# Substituting residues in a minibinder against a Shewanellaceae recombinase

The target is a recombinase from Shewanellaceae, possibly a single domain of it: MIEEELTEQQLENLKEENDSLLKEFEEWLLATGLKQTTVNTHVSNVEFFVNDYLLAYDGVRPEDGIDEISYFMGSWFIRKALWASIGSLKSNAASFKKFYTFLYEKGLIGSEDLETLKQTIKLGMTDWLDELEDCDSLSDDFF

The starting design is a 66-residue minibinder: MRSYSREELRTLAEKIWRRYDPDDPDPFAMPGGGFIDSEEVRRIRATYSEPEAIERLIEALAEAAQ

Structure prediction before any mutation:
Amino acid sequence: MIEEELTEQQLENLKEENDSLLKEFEEWLLATGLKQTTVNTHVSNVEFFVNDYLLAYDGVRPEDGIDEISYFMGSWFIRKALWASIGSLKSNAASFKKFYTFLYEKGLIGSEDLETLKQTIKLGMTDWLDELEDCDSLSDDFF
Amino acid sequence: MRSYSREELRTLAEKIWRRYDPDDPDPFAMPGGGFIDSEEVRRIRATYSEPEAIERLIEALAEAAQ
Repeated sequence: MIEEELTEQQLENLKEENDSLLKEFEEWLLATGLKQTTVNTHVSNVEFFVNDYLLAYDGVRPEDGIDEISYFMGSWFIRKALWASIGSLKSNAASFKKFYTFLYEKGLIGSEDLETLKQTIKLGMTDWLDELEDCDSLSDDFF
Repeated sequence: MRSYSREELRTLAEKIWRRYDPDDPDPFAMPGGGFIDSEEVRRIRATYSEPEAIERLIEALAEAAQ
């Protein structure tokens, strides 16, 4: 399906579902004992991924988003998020692991999916950090 | 109302300048929400030299933050 085939109403319905899921995720995070500021960071990181990337481009549901993680982390986020940094990539990684654990506990994904998410992050992080360095034009600023 | 200092906006503008790719149509995302259209960045880069383009990007970012 190409992006222009989803109606505005279908996108609005998916957004409402995502926002409801994010509220549940926030409550789940708080129940684990995290400070509110830490919870806000995790929710914000996941909201950006599910609403501003998955939904915005192809209308992909969060539970179907694991295959999109590598391109998001390694290309799109680095190129387009103005706060992209070593810290925010690591923060995203932590947030996505928590979110997909939450989805697993809700029964929305299986254990193989959760393991795939974890391995994608583990195996990709070095390359993503290298790509961030290249995008920041550090080679142009020779020290 | 602006939520960013001018120095913060300069940091963002300089990032846009370094990361701009004419073949990438996707907008830039701001940390507190909001987007800057890549077409607007293209127009600024085409109109102004780098020092002035940075100042114009700062102004565009301030507007997008509102």

The site centers on the target's stretch from Trp76 to Trp83, which runs from a helix into a loop, together with Phe48, Asp52, Tyr57 and Asp136. The binder meets it with its first helix, the following loop and two strands. Every structure and binding effect described here is computed, and none has been measured.

Each trial alters the current lead, meaning the best design so far, and is compared with it. Substitutions are always in the binder.

## Trial 1

Q: I'm worried Arg18Lys + Phe28Tyr + Ser38Thr might wreck binding. Should I be?

A: Somewhat: binding is predicted to worsen, so the starting design remains the lead. Lys18 gains packing on the target's Ser139, while Thr38 loses serine's faint contact with target Lys80. Tyr28 rests on target Lys80 and Leu82 just as phenylalanine does. These small shifts do not explain the loss.

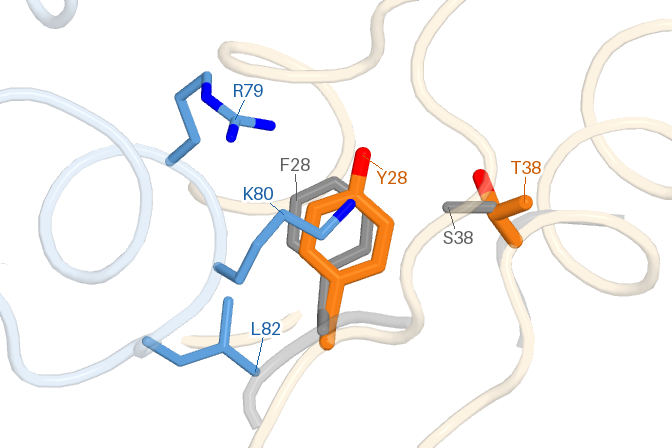
Phe28Tyr + Ser38Thr near Arg79, Lys80 and Leu82, with old side chains gray, new ones orange and target residues blue. Dashes in these pictures mark polar contacts in a single prediction; some don't hold up in repeat predictions, and the text doesn't count them.

## Trial 2

Q: True or false: Ile16Lys + Asp26Met + Ala29Asp would cost the binder some of its binding.

A: True, and the predicted loss is large. The lead stays, and the variant has no reliable docking position. In the lead, Ile16 and Ala29 sit against hydrophobic target residues, Leu82 and Phe48/Trp83 respectively, where charges probably fit poorly. Methionine also cannot reproduce Asp26's side-chain hydrogen bonds to target Tyr57 and Trp76.

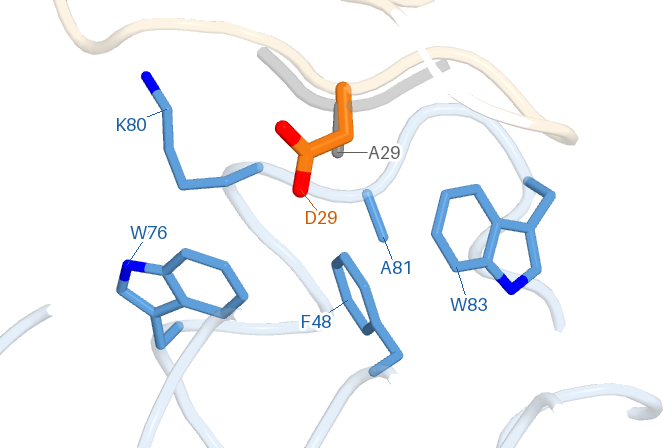
Ala29Asp, laid onto the earlier design's pose, near target Phe48, Lys80 and Trp83.

## Trial 3

Q: Where does Gln66Ala belong: stronger binder, weaker binder or no change?

A: Weaker binder, by prediction, so it is dropped. Neither glutamine nor alanine at the binder's C-terminus makes steady contact with the target, and the interface offers no explanation.

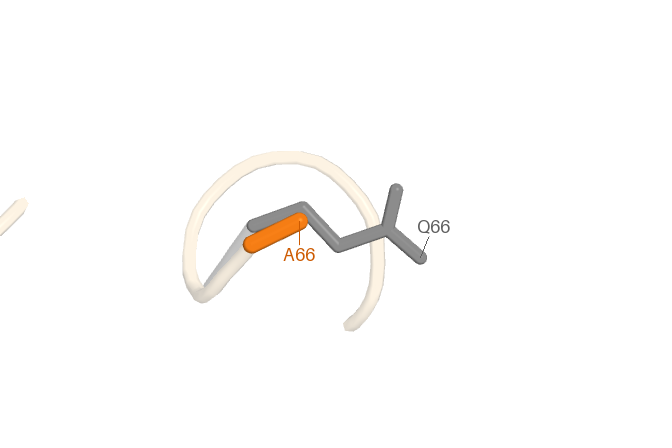
Gln66Ala, with no target residue close enough to draw.

## Trial 4

Q: In short, what is the expected effect of Leu12Ala + Pro27Val + Met30Phe?

A: It is expected to diminish binding greatly, and the lead stands. No trustworthy bound arrangement emerges. In the lead, Leu12 packs against target Leu82, Pro27 grazes target Tyr57 and Lys80, and Met30 grazes target Leu82 and Trp83. Alanine may leave a gap, and losing proline may loosen the loop, but the effects cannot be separated.

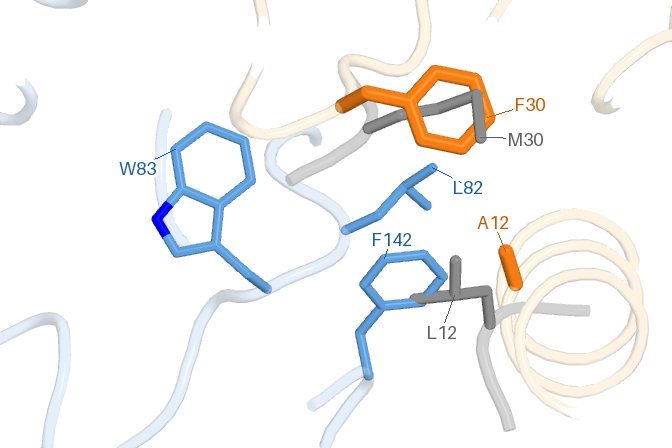
Met30Phe + Leu12Ala near target Leu82, Trp83 and Phe142.

## Trial 5

Q: Should I worry that Tyr4Phe + Thr11Val + Ser49Gly might harm binding?

A: No, it is predicted to enhance it, and this becomes the current lead. Each substitution removes a hydroxyl, Val11 in the first helix and the others in loops. None of these positions steadily touches the target before or after, so contacts do not account for the gain.

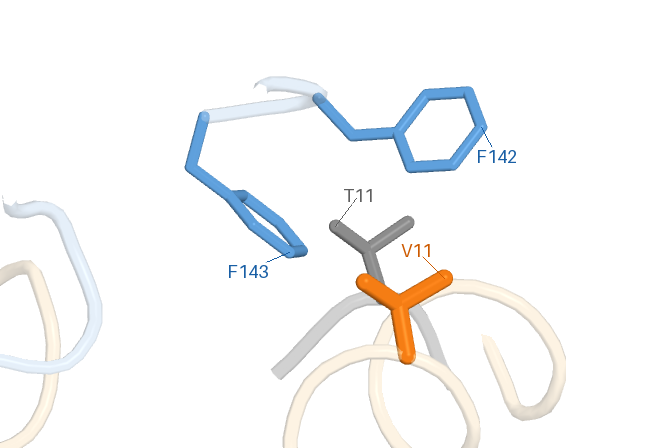
Thr11Val near target Phe142 and Phe143.

## Trial 6

Q: True or false: Arg19Trp + Asp26Ile + Ala29Leu would weaken binding.

A: True; much binding is predicted to be lost, and the variant is discarded. Arg19, in the first helix, hydrogen-bonds to the target backbone at Ile78 and Ala81 and forms a salt bridge with target Asp136. Tryptophan exchanges these for packing on target Arg79 and Cys135. Ile26 gives up the hydrogen bonds to target Tyr57 and Trp76, Leu29 loses target Trp83, and the binder's Phe35 leaves target Asp52. New contacts from the binder's Lys15 and Arg18 apparently cannot compensate.

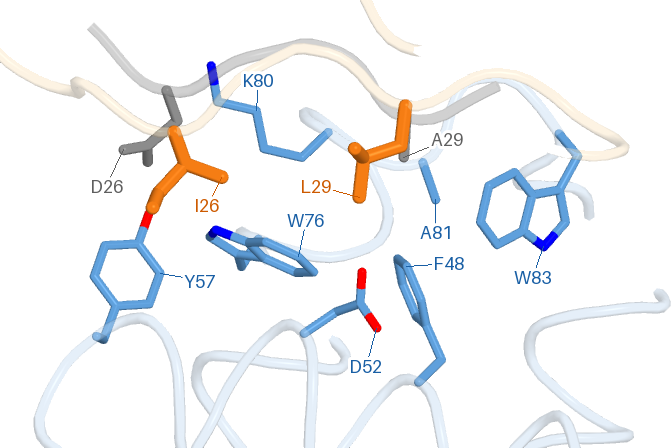
Ala29Leu + Asp26Ile near target Phe48, Tyr57, Trp76, Lys80 and Trp83.

## Trial 7

Q: Sort Asp24Leu + Ala29Met + Leu61Ile into a bin: stronger, weaker or unchanged.

A: Weaker, as modelled, so the lead is kept. Asp24, in the loop, forms salt bridges with target Arg79 and Lys80. Leucine packs on both and bonds to Lys80 through its backbone, but cannot pair with their charges. Met29 keeps alanine's contacts and adds target Lys80, though the binder's Phe35 again leaves target Asp52, perhaps through crowding. Ile61 loses a faint contact with target Leu82.

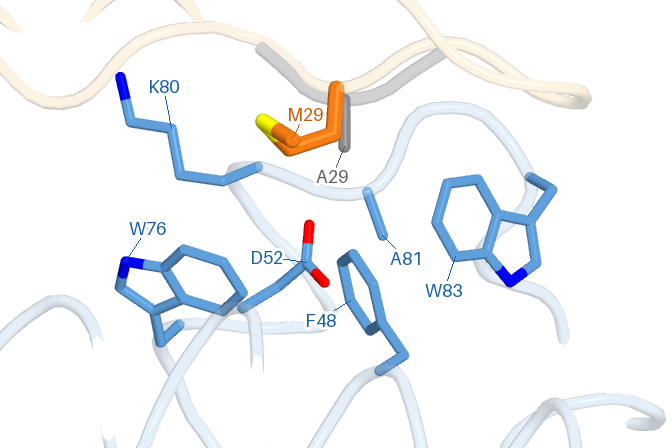
Ala29Met near target Phe48, Asp52, Trp76, Lys80 and Trp83.

## Trial 8

Q: Briefly, what should I expect from Glu8Leu + Leu12Met + Asp24Trp?

A: Expect diminished binding; the lead is unchanged. In the first helix, Leu8 reaches target Phe142, and Met12 adds target Phe143 while keeping Leu82. Trp24 lies against target Trp76, Arg79 and Lys80. However, aspartate's salt bridges disappear, and the binder's Lys15 stops packing on target Leu82. The added hydrophobic contact seems not to cover these losses.

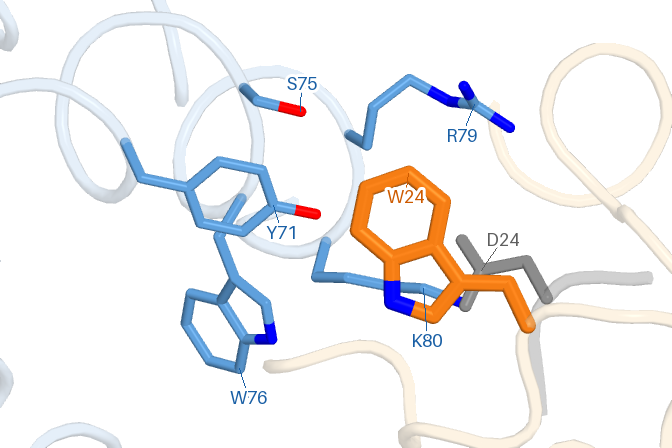
Asp24Trp near target Trp76, Arg79 and Lys80.

## Trial 9

Q: I'm worried about Val11Trp + Asp26Leu + Ser38Asp. Should I be?

A: Yes, binding is predicted to worsen sharply, and the variant is set aside. Trp11 gains packing on target Phe142 and Phe143, and the binder's Lys15 gains polar contacts with target Ala84 and Asp136. Asp38 no longer brushes target Lys80. Leu26 holds on to Lys80 but loses target Tyr57 and Trp76, a plausible cause because leucine's side chain cannot accept hydrogen bonds.

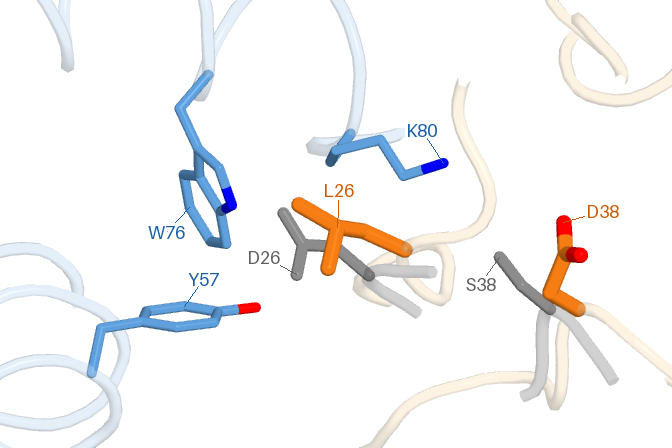
Asp26Leu + Ser38Asp near target Tyr57, Trp76 and Lys80.

## Trial 10

Q: True or false: Ile16Asn would cost the binder some binding.

A: True, with a large predicted loss, so Ile16 stays. Isoleucine packs against target Leu82 from the first helix, whereas the polar asparagine hardly reaches it. The binder's Lys15 gains a hydrogen bond to the target's Ala84 backbone, to little avail. This lone substitution suggests that hydrophobic cover for Leu82 matters, although helix stability may also contribute.

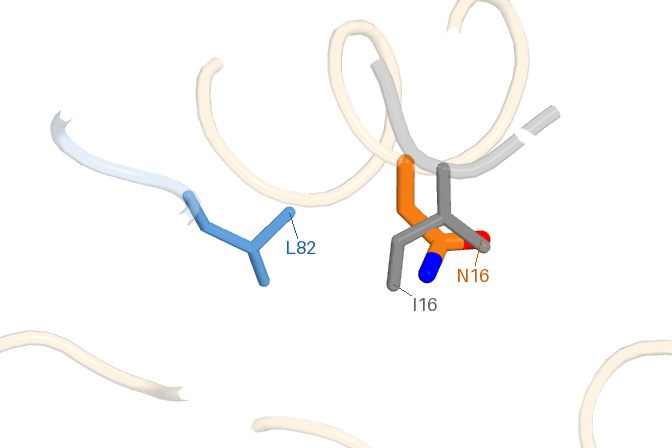
Ile16Asn beside target Leu82.

## Trial 11

Q: Which bin takes Phe35Trp: stronger binder, weaker binder or no change?

A: Stronger binder, by prediction, making it the current lead. On the second strand, phenylalanine packs only against target Asp52. Tryptophan keeps that contact and extends to target Phe48 and Trp76. Its larger ring probably covers this aromatic patch more fully, and with no other substitution present, the credit is its own.

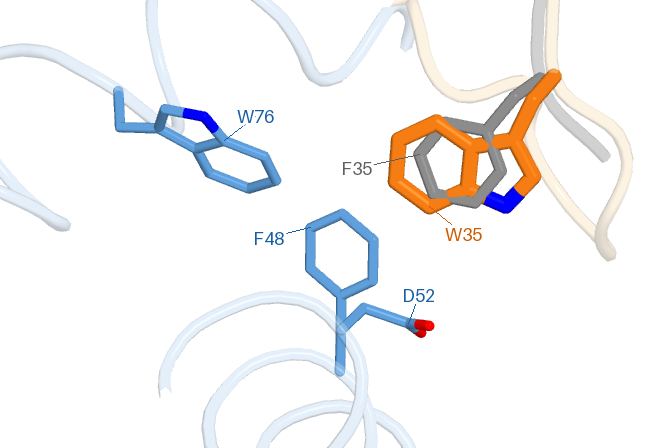
Phe35Trp near target Phe48, Asp52 and Trp76.

## Trial 12

Q: For my report, what is the expected effect of Arg18Trp + Asp26Leu + Pro27Gly?

A: Binding is expected to fall steeply, so the lead holds. Arg18 packs on target Ser139 in this lead, but tryptophan only skims it. Leu26 packs against target Tyr57 and Trp76 without aspartate's hydrogen bonds to them. Gly27 adds a backbone bond to target Lys80 but may make the loop too flexible. Elsewhere, the binder's Trp35 gains a hydrogen bond to target Asp52, while its Lys15 loses packing on target Leu82 and its Arg19 loses the bond to target Ala81.

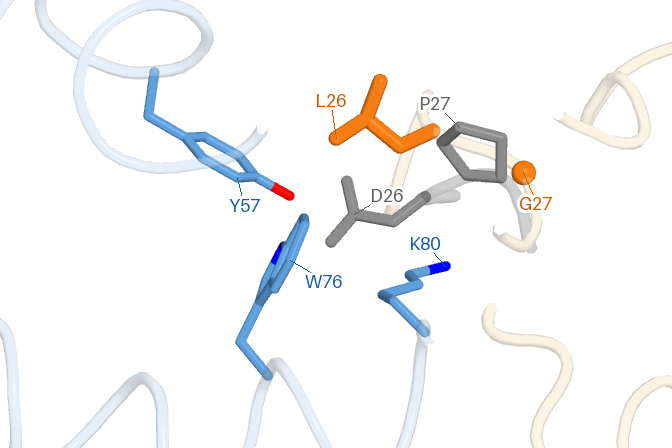
Asp26Leu + Pro27Gly near target Tyr57, Trp76 and Lys80.

## Trial 13

Q: Is there reason to worry about Arg45Val?

A: Yes, binding is predicted to worsen, and Arg45 is retained. Neither residue steadily contacts the target from the second helix, and the binder's Phe4 and Glu8 even gain packing on target Phe143. Contacts leave the result unexplained, though valine's low helix propensity could play a part.

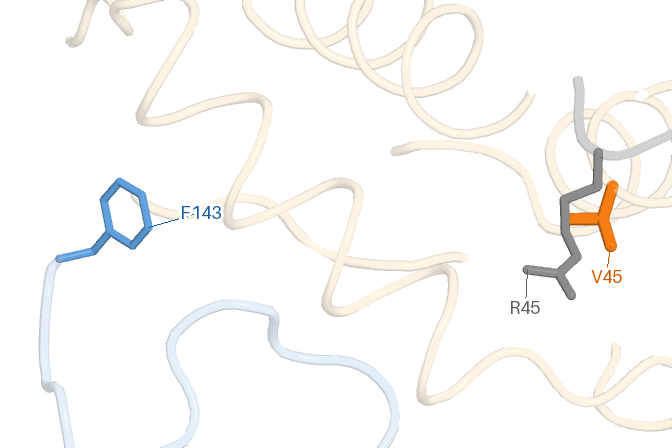
Arg45Val near target Phe143.

## Trial 14

Q: True or false: Met1Gly + Ile36Val + Leu61Ala would give up some binding.

A: False; it is predicted to gain binding and becomes the current lead. Position 1, at the N-terminus, and position 36, on the second strand, have no steady target contact in either form. Ala61, in the third helix, loses leucine's marginal contact with target Leu82. All three side chains shrink, but the contacts reveal neither why this helps nor which substitution is responsible.

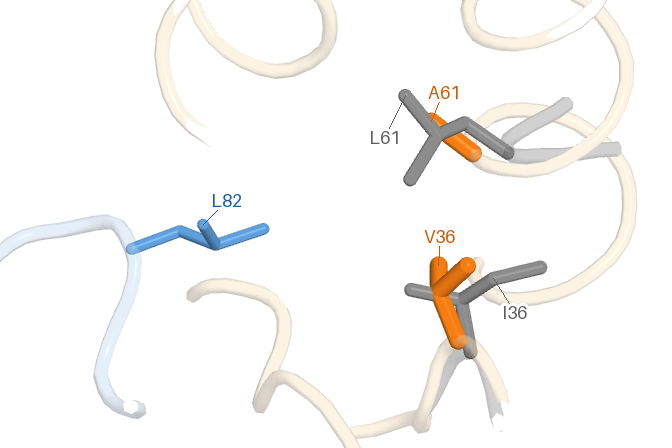
Leu61Ala + Ile36Val near target Leu82.

## Trial 15

Q: How would you sort Asp24Glu: stronger, weaker or unchanged?

A: Weaker in the prediction, so Asp24 remains. Glutamate keeps the salt bridges to target Arg79 and Lys80 and adds packing on Arg79. Charge alone therefore seems insufficient. Aspartate's shorter side chain may suit the loop's geometry better, which would also fit the leucine and tryptophan results.

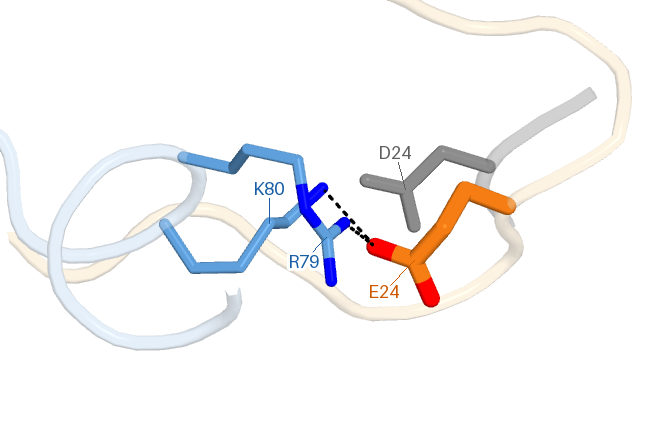
Asp24Glu beside target Arg79 and Lys80.

## Trial 16

Q: What is expected of Ala29Gly + Pro31Gln + Glu50Asp?

A: Greatly diminished binding is expected, and the lead is kept. The variant's placement on the target is uncertain. In the lead, Ala29 packs on target Phe48 and Trp83 and pairs its backbone with target Lys80 and Leu82. Pro31 rests on target Trp83, and Glu50 on target Phe143. Removing alanine's methyl and proline's ring may both reduce packing and loosen the strand.

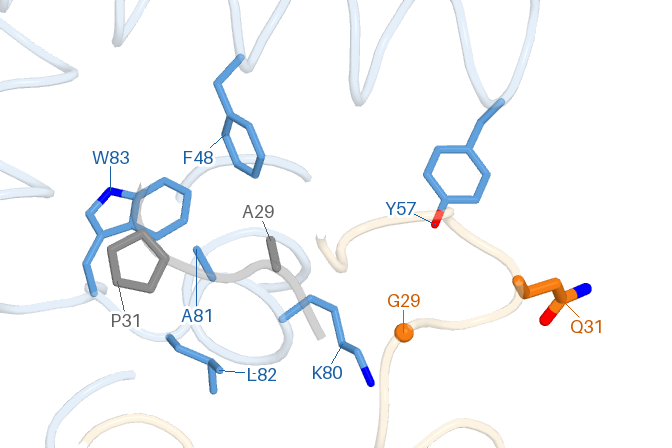
Ala29Gly + Pro31Gln, laid onto the earlier design's pose, near target Phe48, Leu82 and Trp83.

## Trial 17

Q: Should I be concerned about Leu12Val + Ile16Val + Phe28Gly?

A: Yes, predicted binding is far worse, so these are not carried forward. Both valines still reach target Leu82, and Val12 adds target Phe143, but Gly28 has no ring to press against target Lys80 and Leu82. The binder's Met30 and Trp35 gain contacts, while its Arg19 and Asp26 lose hydrogen bonds to target Ala81 and Tyr57. Shrinking all three side chains probably hollows out the surface around Leu82.

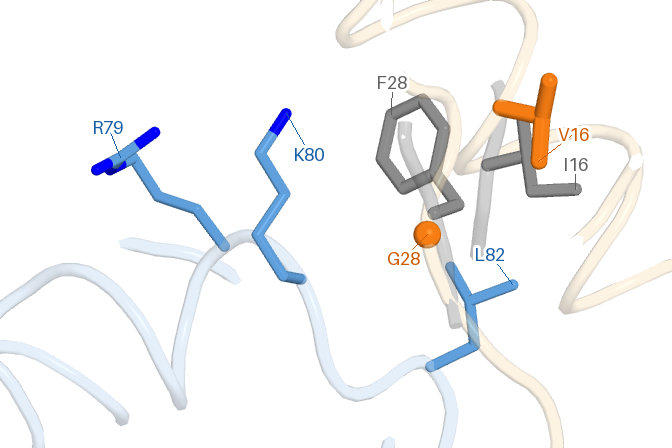
Phe28Gly + Ile16Val near target Arg79, Lys80 and Leu82.

## What this target wants from a binder

The best design is the lead from trial 14, carrying Met1Gly + Tyr4Phe + Thr11Val + Phe35Trp + Ile36Val + Ser49Gly + Leu61Ala. Its modelled interface is confident, and it is predicted to bind far better than the start.

Its sequence is: GRSFSREELRVLAEKIWRRYDPDDPDPFAMPGGGWVDSEEVRRIRATYGEPEAIERLIEAAAEAAQ

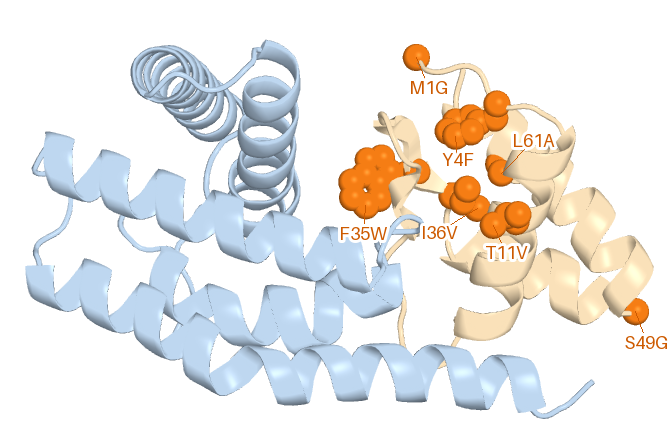
The whole final complex, with the target pale blue, the binder pale orange and side chains that differ from the start as orange spheres.

The predictions favor substantial hydrophobic side chains around target Leu82, supplied by the binder's Leu12, Ile16 and Phe28, with Lys15 alongside. They favor tryptophan at binder position 35, against target Phe48, Asp52 and Trp76. Lone substitutions support Ile16, Trp35 and Asp24 directly; the other interface preferences are inferred from contacts and combined substitutions.

The favored polar anchors are Asp24 for target Arg79 and Lys80, Asp26 for target Tyr57 and Trp76, and Arg19 for target Asp136 and the backbone at Ile78 and Ala81. Alanine at binder position 29 appears to suit the strand pairing beside target Phe48 and Trp83, with Pro31 also covering Trp83.

The predictions disfavor polar or much smaller side chains around target Leu82, replacing Ala29, lengthening Asp24, and trading the polar anchors for hydrophobic bulk, even when that brings new contacts.